An arginine on one helix of this glutathione S-transferase from Pseudomonadota stands in the middle of the site, with a largely nonpolar helical surface to one side and a stretch of mixed polar and aromatic residues to the other. The partner is a minibinder of 75 residues. Every structure and effect described here comes from calculation, with no experiment behind it.

Target sequence: MITLFGGPTPNARKIAIALLEMELEWRLEPVDILAGDQLTPEFLALNPNNKTPVIIDDEGPDGPGFVLWETGAILLYLAEKTGRFLPADPVKRAVCWQWLMFQVSGIGPMFGQEAHFAHYAKDRHDYAIERYSREVDRLMMVLDKRLGEAEWLAGEDYSIADMATLPFLRRQFIEKAGRFPNVDRWGAAMLERPAVTQGMKVGVARAETIEGGLTGFTDEHRAILWGDRQHVKR

Starting binder: GVQDTLRRANARASESPKLRQLLAEYARAKKAYDDTGDEDLKQDAEDLIKPIAVVAAFTEAGFGDKQLGVADYLY

The predicted pose of the binder on its target:
Amino acid sequence: MITLFGGPTPNARKIAIALLEMELEWRLEPVDILAGDQLTPEFLALNPNNKTPVIIDDEGPDGPGFVLWETGAILLYLAEKTGRFLPADPVKRAVCWQWLMFQVSGIGPMFGQEAHFAHYAKDRHDYAIERYSREVDRLMMVLDKRLGEAEWLAGEDYSIADMATLPFLRRQFIEKAGRFPNVDRWGAAMLERPAVTQGMKVGVARAETIEGGLTGFTDEHRAILWGDRQHVKR
Amino acid sequence: GVQDTLRRANARASESPKLRQLLAEYARAKKAYDDTGDEDLKQDAEDLIKPIAVVAAFTEAGFGDKQLGVADYLY
């Protein structure tokens, strides 16, 4: 049994997709990030970085209660545990690592900064909005070029690199439909997979919807998610 | 196929302004091609099918434009 600690965020969606694709026995333990559940002593004992998702594997490499965080590490761990969705060939494996790290270090953080300044920030910061919007477009071009050369990010085979990347592109698919034809093709193919459509919905039934969407965050939400509540003593 | 994609998209059009926009663009390009025989207009219509498919798929999954709140927060 694997317990996934998280909610309806793109990072949790990567792991839910992987758990479903790998046919692992798992359950969701909801963490309400708007309420600050990630800042409790109990959650900080699992992840000192106070971020979701976290997994606990009852069948871990050193026995029950194996705790792991960082979505790239979790995906690699699950692929190694199951022997699935990570190529065994050393060259193909390294290319899969490359595209996984591209998501974790590039796509994730830069799309997060674009979303923050374009939608979450209380005050408007024109330079930051433009800088990160242009970086998102550049990263979309990198993806589109790759997906014009290969069916999947890591090559001929669907992998953890695809599972990691799709959840971060949801808004970009909608807003930029038609601008990146290979990304559009790949996204449509991803969404034909039941594990992807189900994993994208992780925690949605248990999460509170903010009226007004991404612009509806309150000052308390801001304090919790990126403000003063983040800087209290652990 | 194309007809299946358009059928699925039309079934969800009321749920997504972007999907309605793409379907209208498709219809205009296709009609203009039918009226003129201009192959660039045919290509314009064909180029909209995959964007329509991906937006329709997200809309069917409950992730149309109306659900961009906390569910998309990159945390």

That arginine is the target's Arg170. The binder lays its third helix, with Pro51, Val54, Ala57 and Phe58, across the surface around target Phe173, Ala177 and Leu191. Its long C-terminal loop then passes Arg170 and runs on to target Tyr120 and Asn11. Each design is compared with the reference, the best sequence so far, which at first is the starting binder.

The first design combines L68E and D72N, and predicted affinity is about unchanged. In the binder's loop, Asp72 forms salt bridges with target Arg13 and Arg170, which the neutral asparagine gives up. Meanwhile Glu68 pairs with Arg170, which the leucine only grazed. The new charge pair may offset the loss, and neither change is kept.

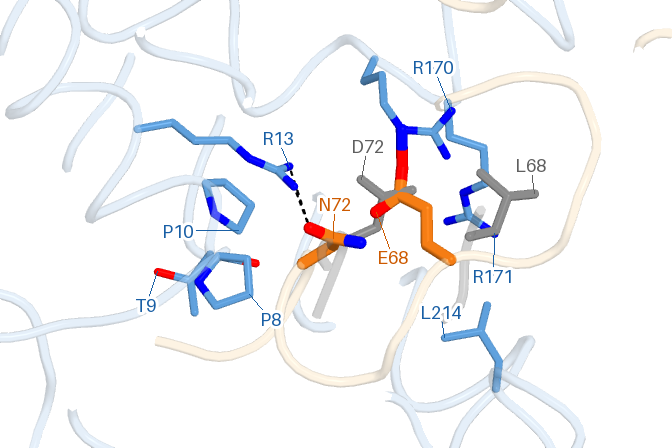
D72N and L68E near target Arg13, Arg170 and Arg171, with old side chains in gray, new ones in orange and target residues in blue. Dashes in these pictures mark polar contacts in a single prediction; some don't hold up in repeat predictions, and the text doesn't count them.

With L22M and L68V, the calculation again shows no real preference. Position 22, on the second helix, just brushes target Ala177 as either residue, and Val68 has no lasting contact. Binder Arg8 loses its salt bridge and Val54 some packing, at no evident cost. The reference stays.

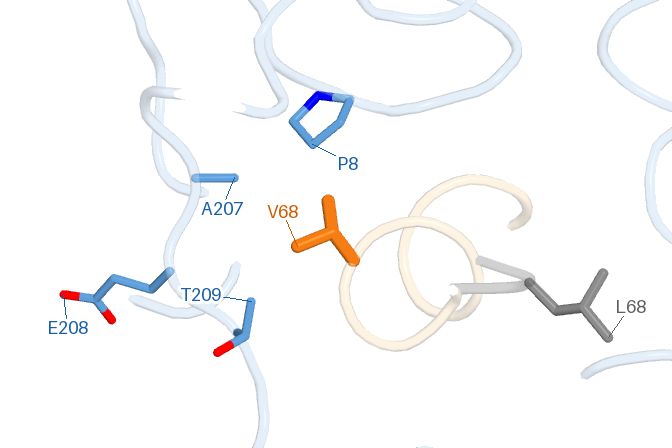
L68V, with the old binder laid onto the new pose, near target Pro8, Ala207, Glu208 and Thr209.

R8K, on the first helix, leaves predicted binding much as it was. The arginine forms a salt bridge with target Glu192, whereas the lysine finds no steady partner. That bridge seems to be worth little, as is common for charge pairs that compete with water. Arg8 is retained.

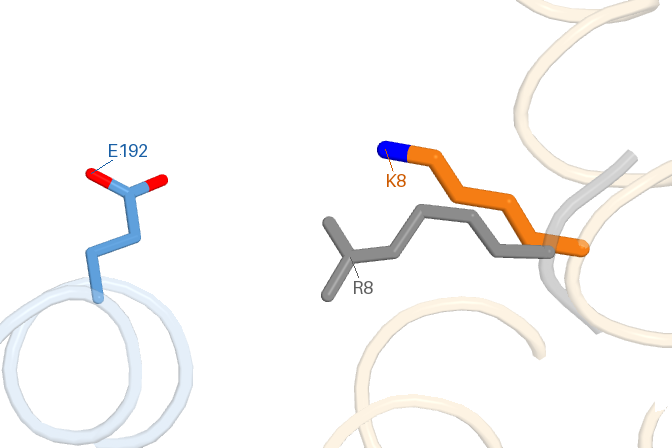
R8K beside target Glu192.

A71T is also neutral in the calculation. This loop alanine lies lightly against target Pro8, Thr9 and Pro10, while threonine packs against Pro8 and hydrogen bonds to its backbone. The bond may only repay the cost of stripping water from the hydroxyl, and the change is not carried forward.

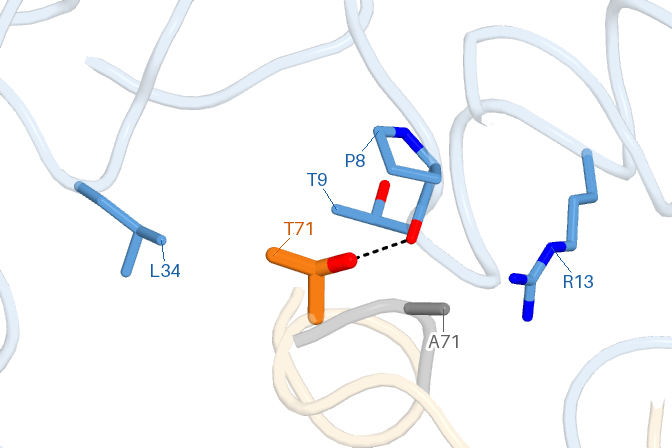
A71T among target Pro8, Thr9, Arg13 and Leu34.

Next door, V70W gives about the same predicted affinity as the reference. Valine touches target Leu34 and Ile210, and tryptophan extends this to Pro8, Ile33 and Phe217, adding a backbone hydrogen bond to Tyr120. However, binder Leu74 loses its own bond to Tyr120, and Val54 leaves target Gly187. It looks like an even trade, so valine stays.

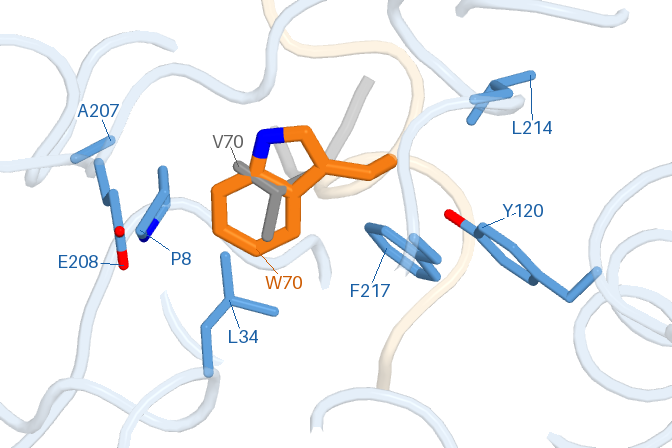
V70W with target Pro8, Leu34, Tyr120 and Phe217.

Y73Q makes no appreciable difference to predicted binding. Glutamine rests against target Tyr120 as the loop tyrosine does, and adds a backbone hydrogen bond to it. An aromatic ring therefore appears dispensable here, at least in this setting, though the reference keeps it.

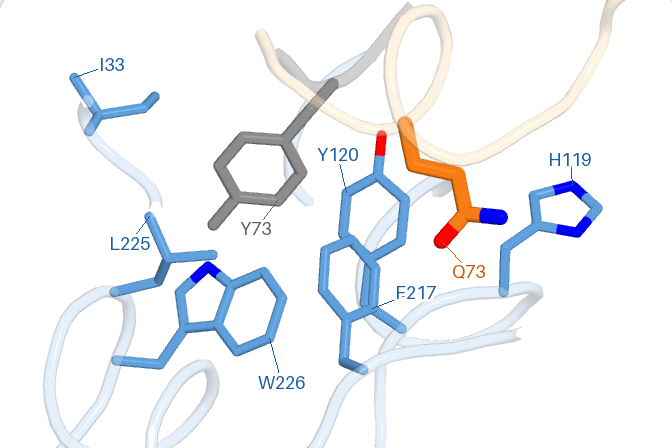
Y73Q near target His119, Tyr120, Phe217 and Trp226.

With P51A, in the third helix, predicted affinity is far higher. Proline contacts target Ala177 and Gly178, and alanine keeps only Ala177, but its neighbours gain: binder Asp47 and Lys50 now meet target Pro181, and Val55 reaches target Ile174. Proline lacks the amide hydrogen that a helix uses, so removing it probably lets this helix sit more regularly along the target. This design becomes the reference.

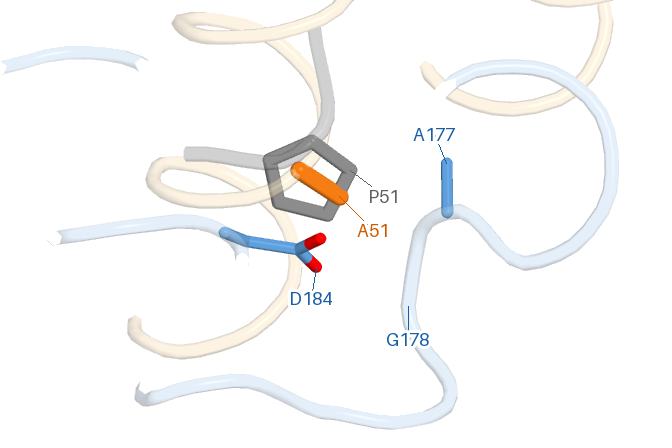
P51A facing target Ala177, Gly178 and Asp184.

The pair K50E and D65S is disfavored by the calculation. Lys50 lies against target Pro181 and Arg185, whereas glutamate lies against Asp184 and Arg185, where the like charge of Asp184 may repel it. In the loop, Ser65 loses the aspartate's faint contact with target Ile174, and binder Val55 leaves that residue too. Either change could be responsible, and both are dropped.

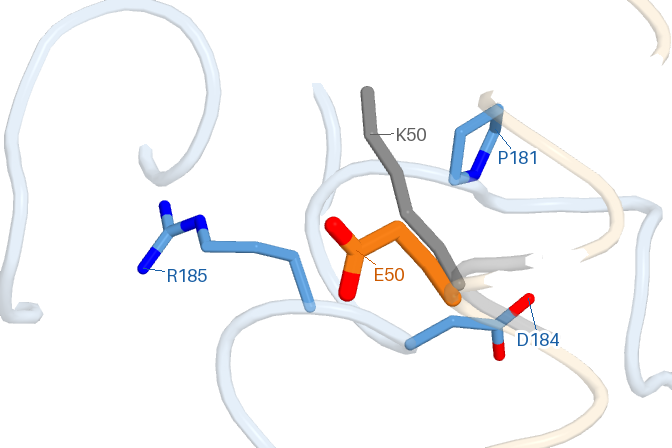
K50E beside target Pro181, Asp184 and Arg185.

A51F makes predicted binding far weaker. Alanine fits against target Ala177, but with phenylalanine the calculation finds no reliable placement, so there are no new contacts to read. The likely explanation is that the helix passes too close to the target to admit a ring.

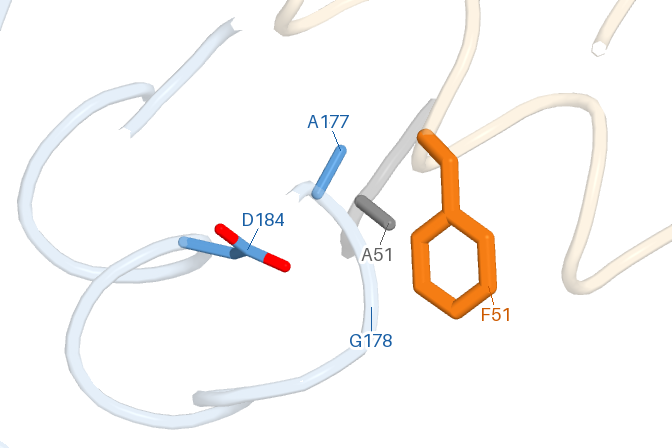
A51F with target Ala177, Gly178 and Asp184.

Predicted affinity is lower when R8P and F63Y are made together. Tyr63 keeps the phenylalanine's contacts with target Arg170, Met200 and Lys201, and adds hydrogen bonds to the backbone of Met200 and Lys201. Pro8 loses the salt bridge to target Glu192, and binder Val55 slips off target Ile174. Since lysine lost that bridge harmlessly, proline's disruption of the first helix is a more plausible cause, although the tyrosine cannot be cleared.

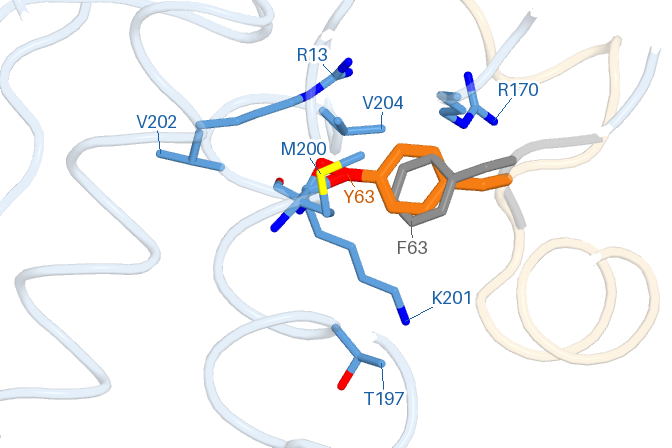
F63Y among target Arg170, Thr197, Met200 and Lys201.

D47A, in the third helix, weakens predicted binding. Alanine still touches target Pro181, and the binder's loop even gains contacts, from Gly64 to target Arg170 and from Tyr73 to target Arg171. The contacts do not explain this result, and Asp47 stays.

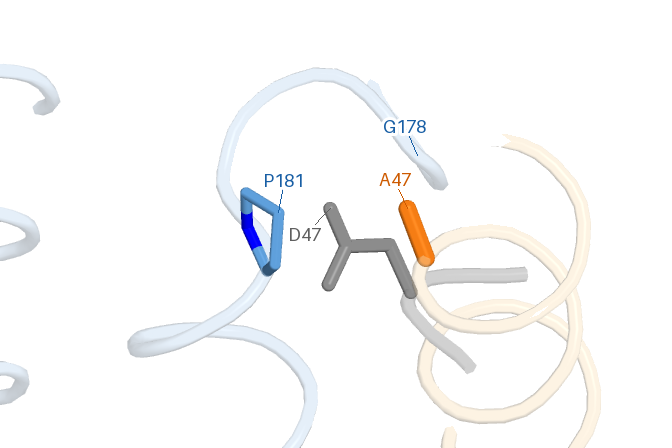
D47A next to target Gly178 and Pro181.

A51I is strongly disfavored by the calculation. Isoleucine touches target Gly178 as well as Ala177, but binder Asp47 and Lys50 come away from target Pro181 and Arg8 loses its salt bridge. Extra packing by binder Phe58 and Phe63 does not make up for it. The branched side chain seems to prop the helix off the surface, which fits alanine's lead over proline and phenylalanine too.

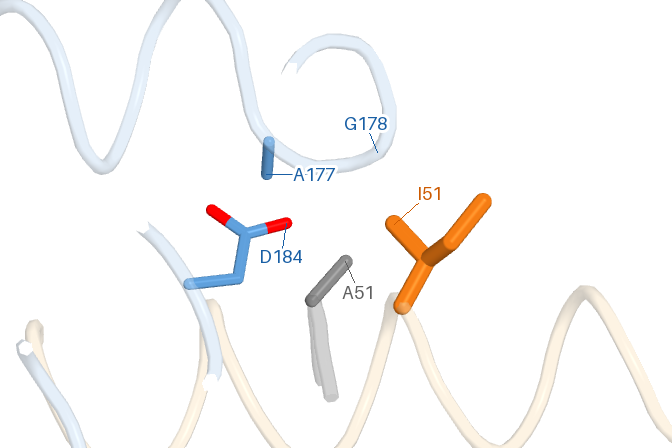
A51I opposite target Ala177, Gly178 and Asp184.

For D44R with Y75Q, predicted binding is stronger. On the third helix, Asp44 has no stable partner, while the longer arginine hydrogen bonds to the backbone of target Gly178. At the binder's C-terminus, Tyr75 in the reference lies against target Leu225 and Trp226. Glutamine settles instead against Gly112 and Phe168, keeping a backbone hydrogen bond to Thr9 and adding bonds to Asn11 and Gly108. Binder Leu22 and Tyr73 also gain packing. The credit cannot be divided, and both changes enter the reference.

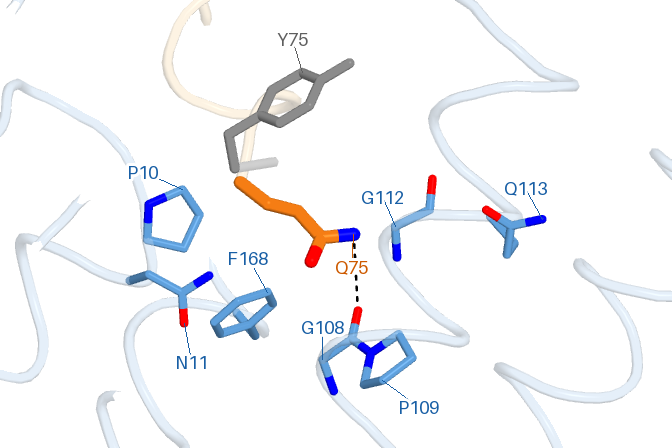
Y75Q among target Asn11, Gly108, Gly112 and Phe168.

F58L raises predicted affinity. From the third helix, phenylalanine contacts target Arg170, Phe173 and Leu191. Leucine keeps Phe173 and Leu191 and exchanges Arg170 for Ile174, which binder Val55 releases. The smaller aliphatic side chain may simply fit this hydrophobic patch more comfortably, and it is carried forward.

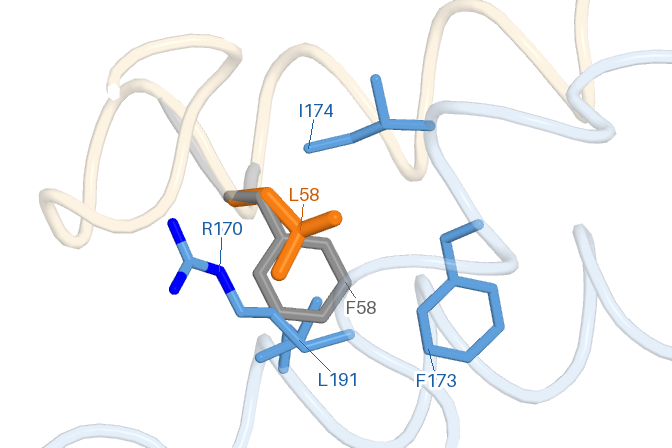
F58L against target Arg170, Phe173, Ile174 and Leu191.

The design carrying V54W and L74V has far lower predicted affinity. Val54 sits against target Phe173, Asp184, Gly187 and Ala188. Tryptophan adds Ala177, Leu191 and a hydrogen bond to Asp184, but the binder shifts, and its Arg8, Leu22 and Asp47 lose contacts. In the loop, Val74 abandons the leucine's hold on target Ile33, Tyr120 and Trp226 for Gly112 and Phe168. The indole may be too bulky for its place, though the loop change could share the blame.

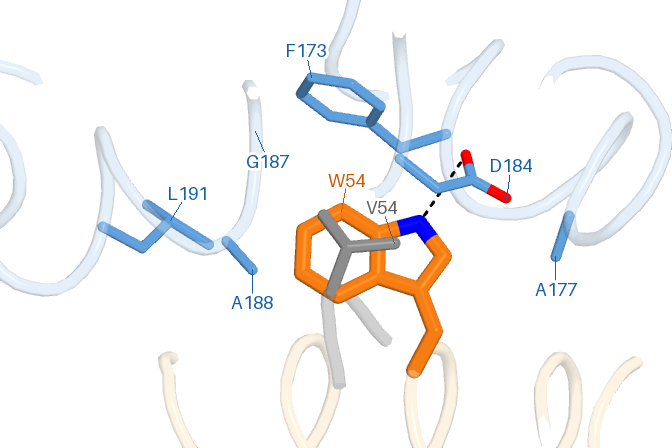
V54W with target Phe173, Asp184, Gly187, Ala188 and Leu191.

The calculation favors Q21E together with F63L. Position 21, on the second helix, has no persistent target contact as either residue. Leu63 reproduces the phenylalanine's packing against target Arg170, Met200 and Lys201, as well as its backbone hydrogen bond to Arg170. Elsewhere, binder Leu68 gains target Ile174, while Gln75 lets go of target Thr9 and Phe168. These small rearrangements offer no clear cause, and the pair joins the reference.

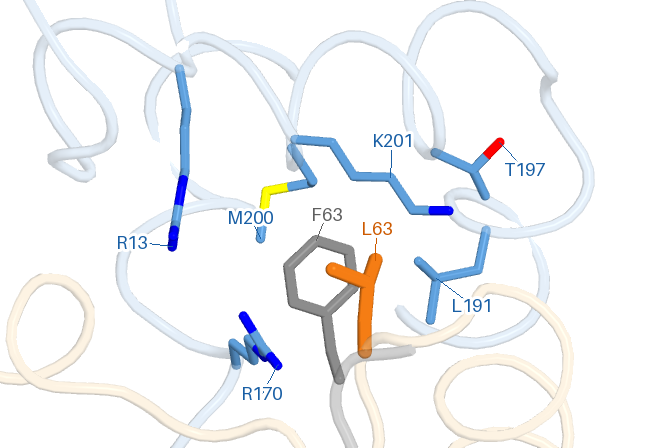
F63L among target Arg170, Leu191, Met200 and Lys201.

Combining L58P and D72S leaves predicted binding far weaker. Proline gives up the leucine's patch of target Phe173, Ile174 and Leu191, and probably distorts the third helix. Serine cannot replace the aspartate's salt bridges to target Arg13 and Arg170. The binder moves, and its Ala61 and Leu63 lose contacts as well. Either change could account for much of the damage.

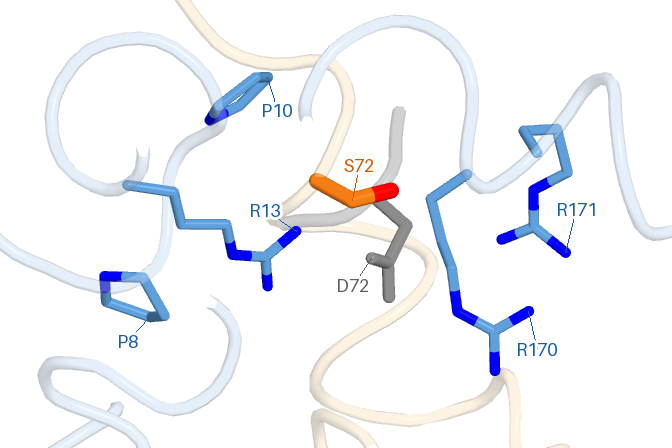
D72S near target Pro8, Pro10, Arg13 and Arg170.

V54S with Q75W lowers predicted affinity. Serine keeps target Asp184 and Ala188 but loses the valine's contact with Phe173 and Gly187. Trp75 spreads over target Gly112, His116, Tyr120 and Phe168, at the expense of the backbone hydrogen bonds to Asn11. Lost nonpolar packing and lost polar anchoring are both plausible causes, and neither change is kept.

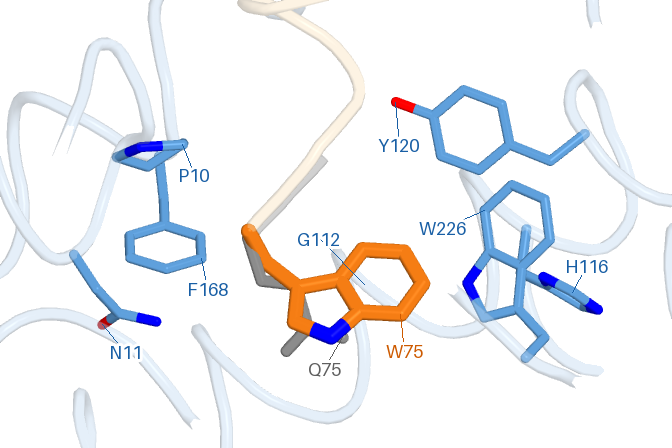
Q75W with target Asn11, Gly112, His116, Tyr120 and Phe168.

The best design overall is thus the one carrying Q21E, D44R, P51A, F58L, F63L and Y75Q. Its predicted affinity is far higher than that of the starting binder, and its interface is modelled with confidence.

Final binder: GVQDTLRRANARASESPKLRELLAEYARAKKAYDDTGDEDLKQRAEDLIKAIAVVAALTEAGLGDKQLGVADYLQ

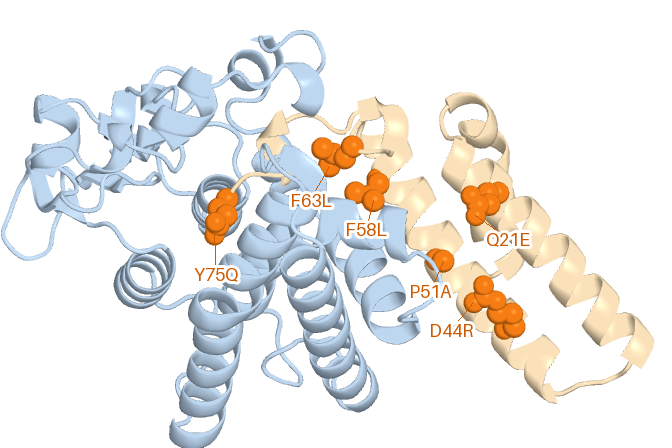
The whole final complex, with the target in pale blue, the binder in pale orange and the side chains that differ from the start as orange spheres.

For this target, the predictions favor a regular helix lying close along the surface from Phe173 to Leu191. The clearest preference is for alanine at binder position 51, opposite target Ala177. Moderate hydrophobic side chains follow, with valine at 54 and leucine in preference to phenylalanine at 58. Earlier in that helix, aspartate is preferred to alanine at 47, and an arginine at 44 can reach the backbone of target Gly178.

In the binder's loop, the favored arrangement has Leu63 against target Arg170 and Met200, Asp72 paired with target Arg13 and Arg170, and Gln75 bonded through its backbone to target Asn11. The evidence for these positions, as for 44 and 54, comes only from paired changes, and an acid at 68 may be able to stand in for the one at 72. Positions 70, 71 and 73 accept the alternatives tried without predicted gain. The calculations argue against proline in the helices, against bulk at 51 and probably at 54, and against any side chain that gains contacts of its own by unseating the rest of the helix.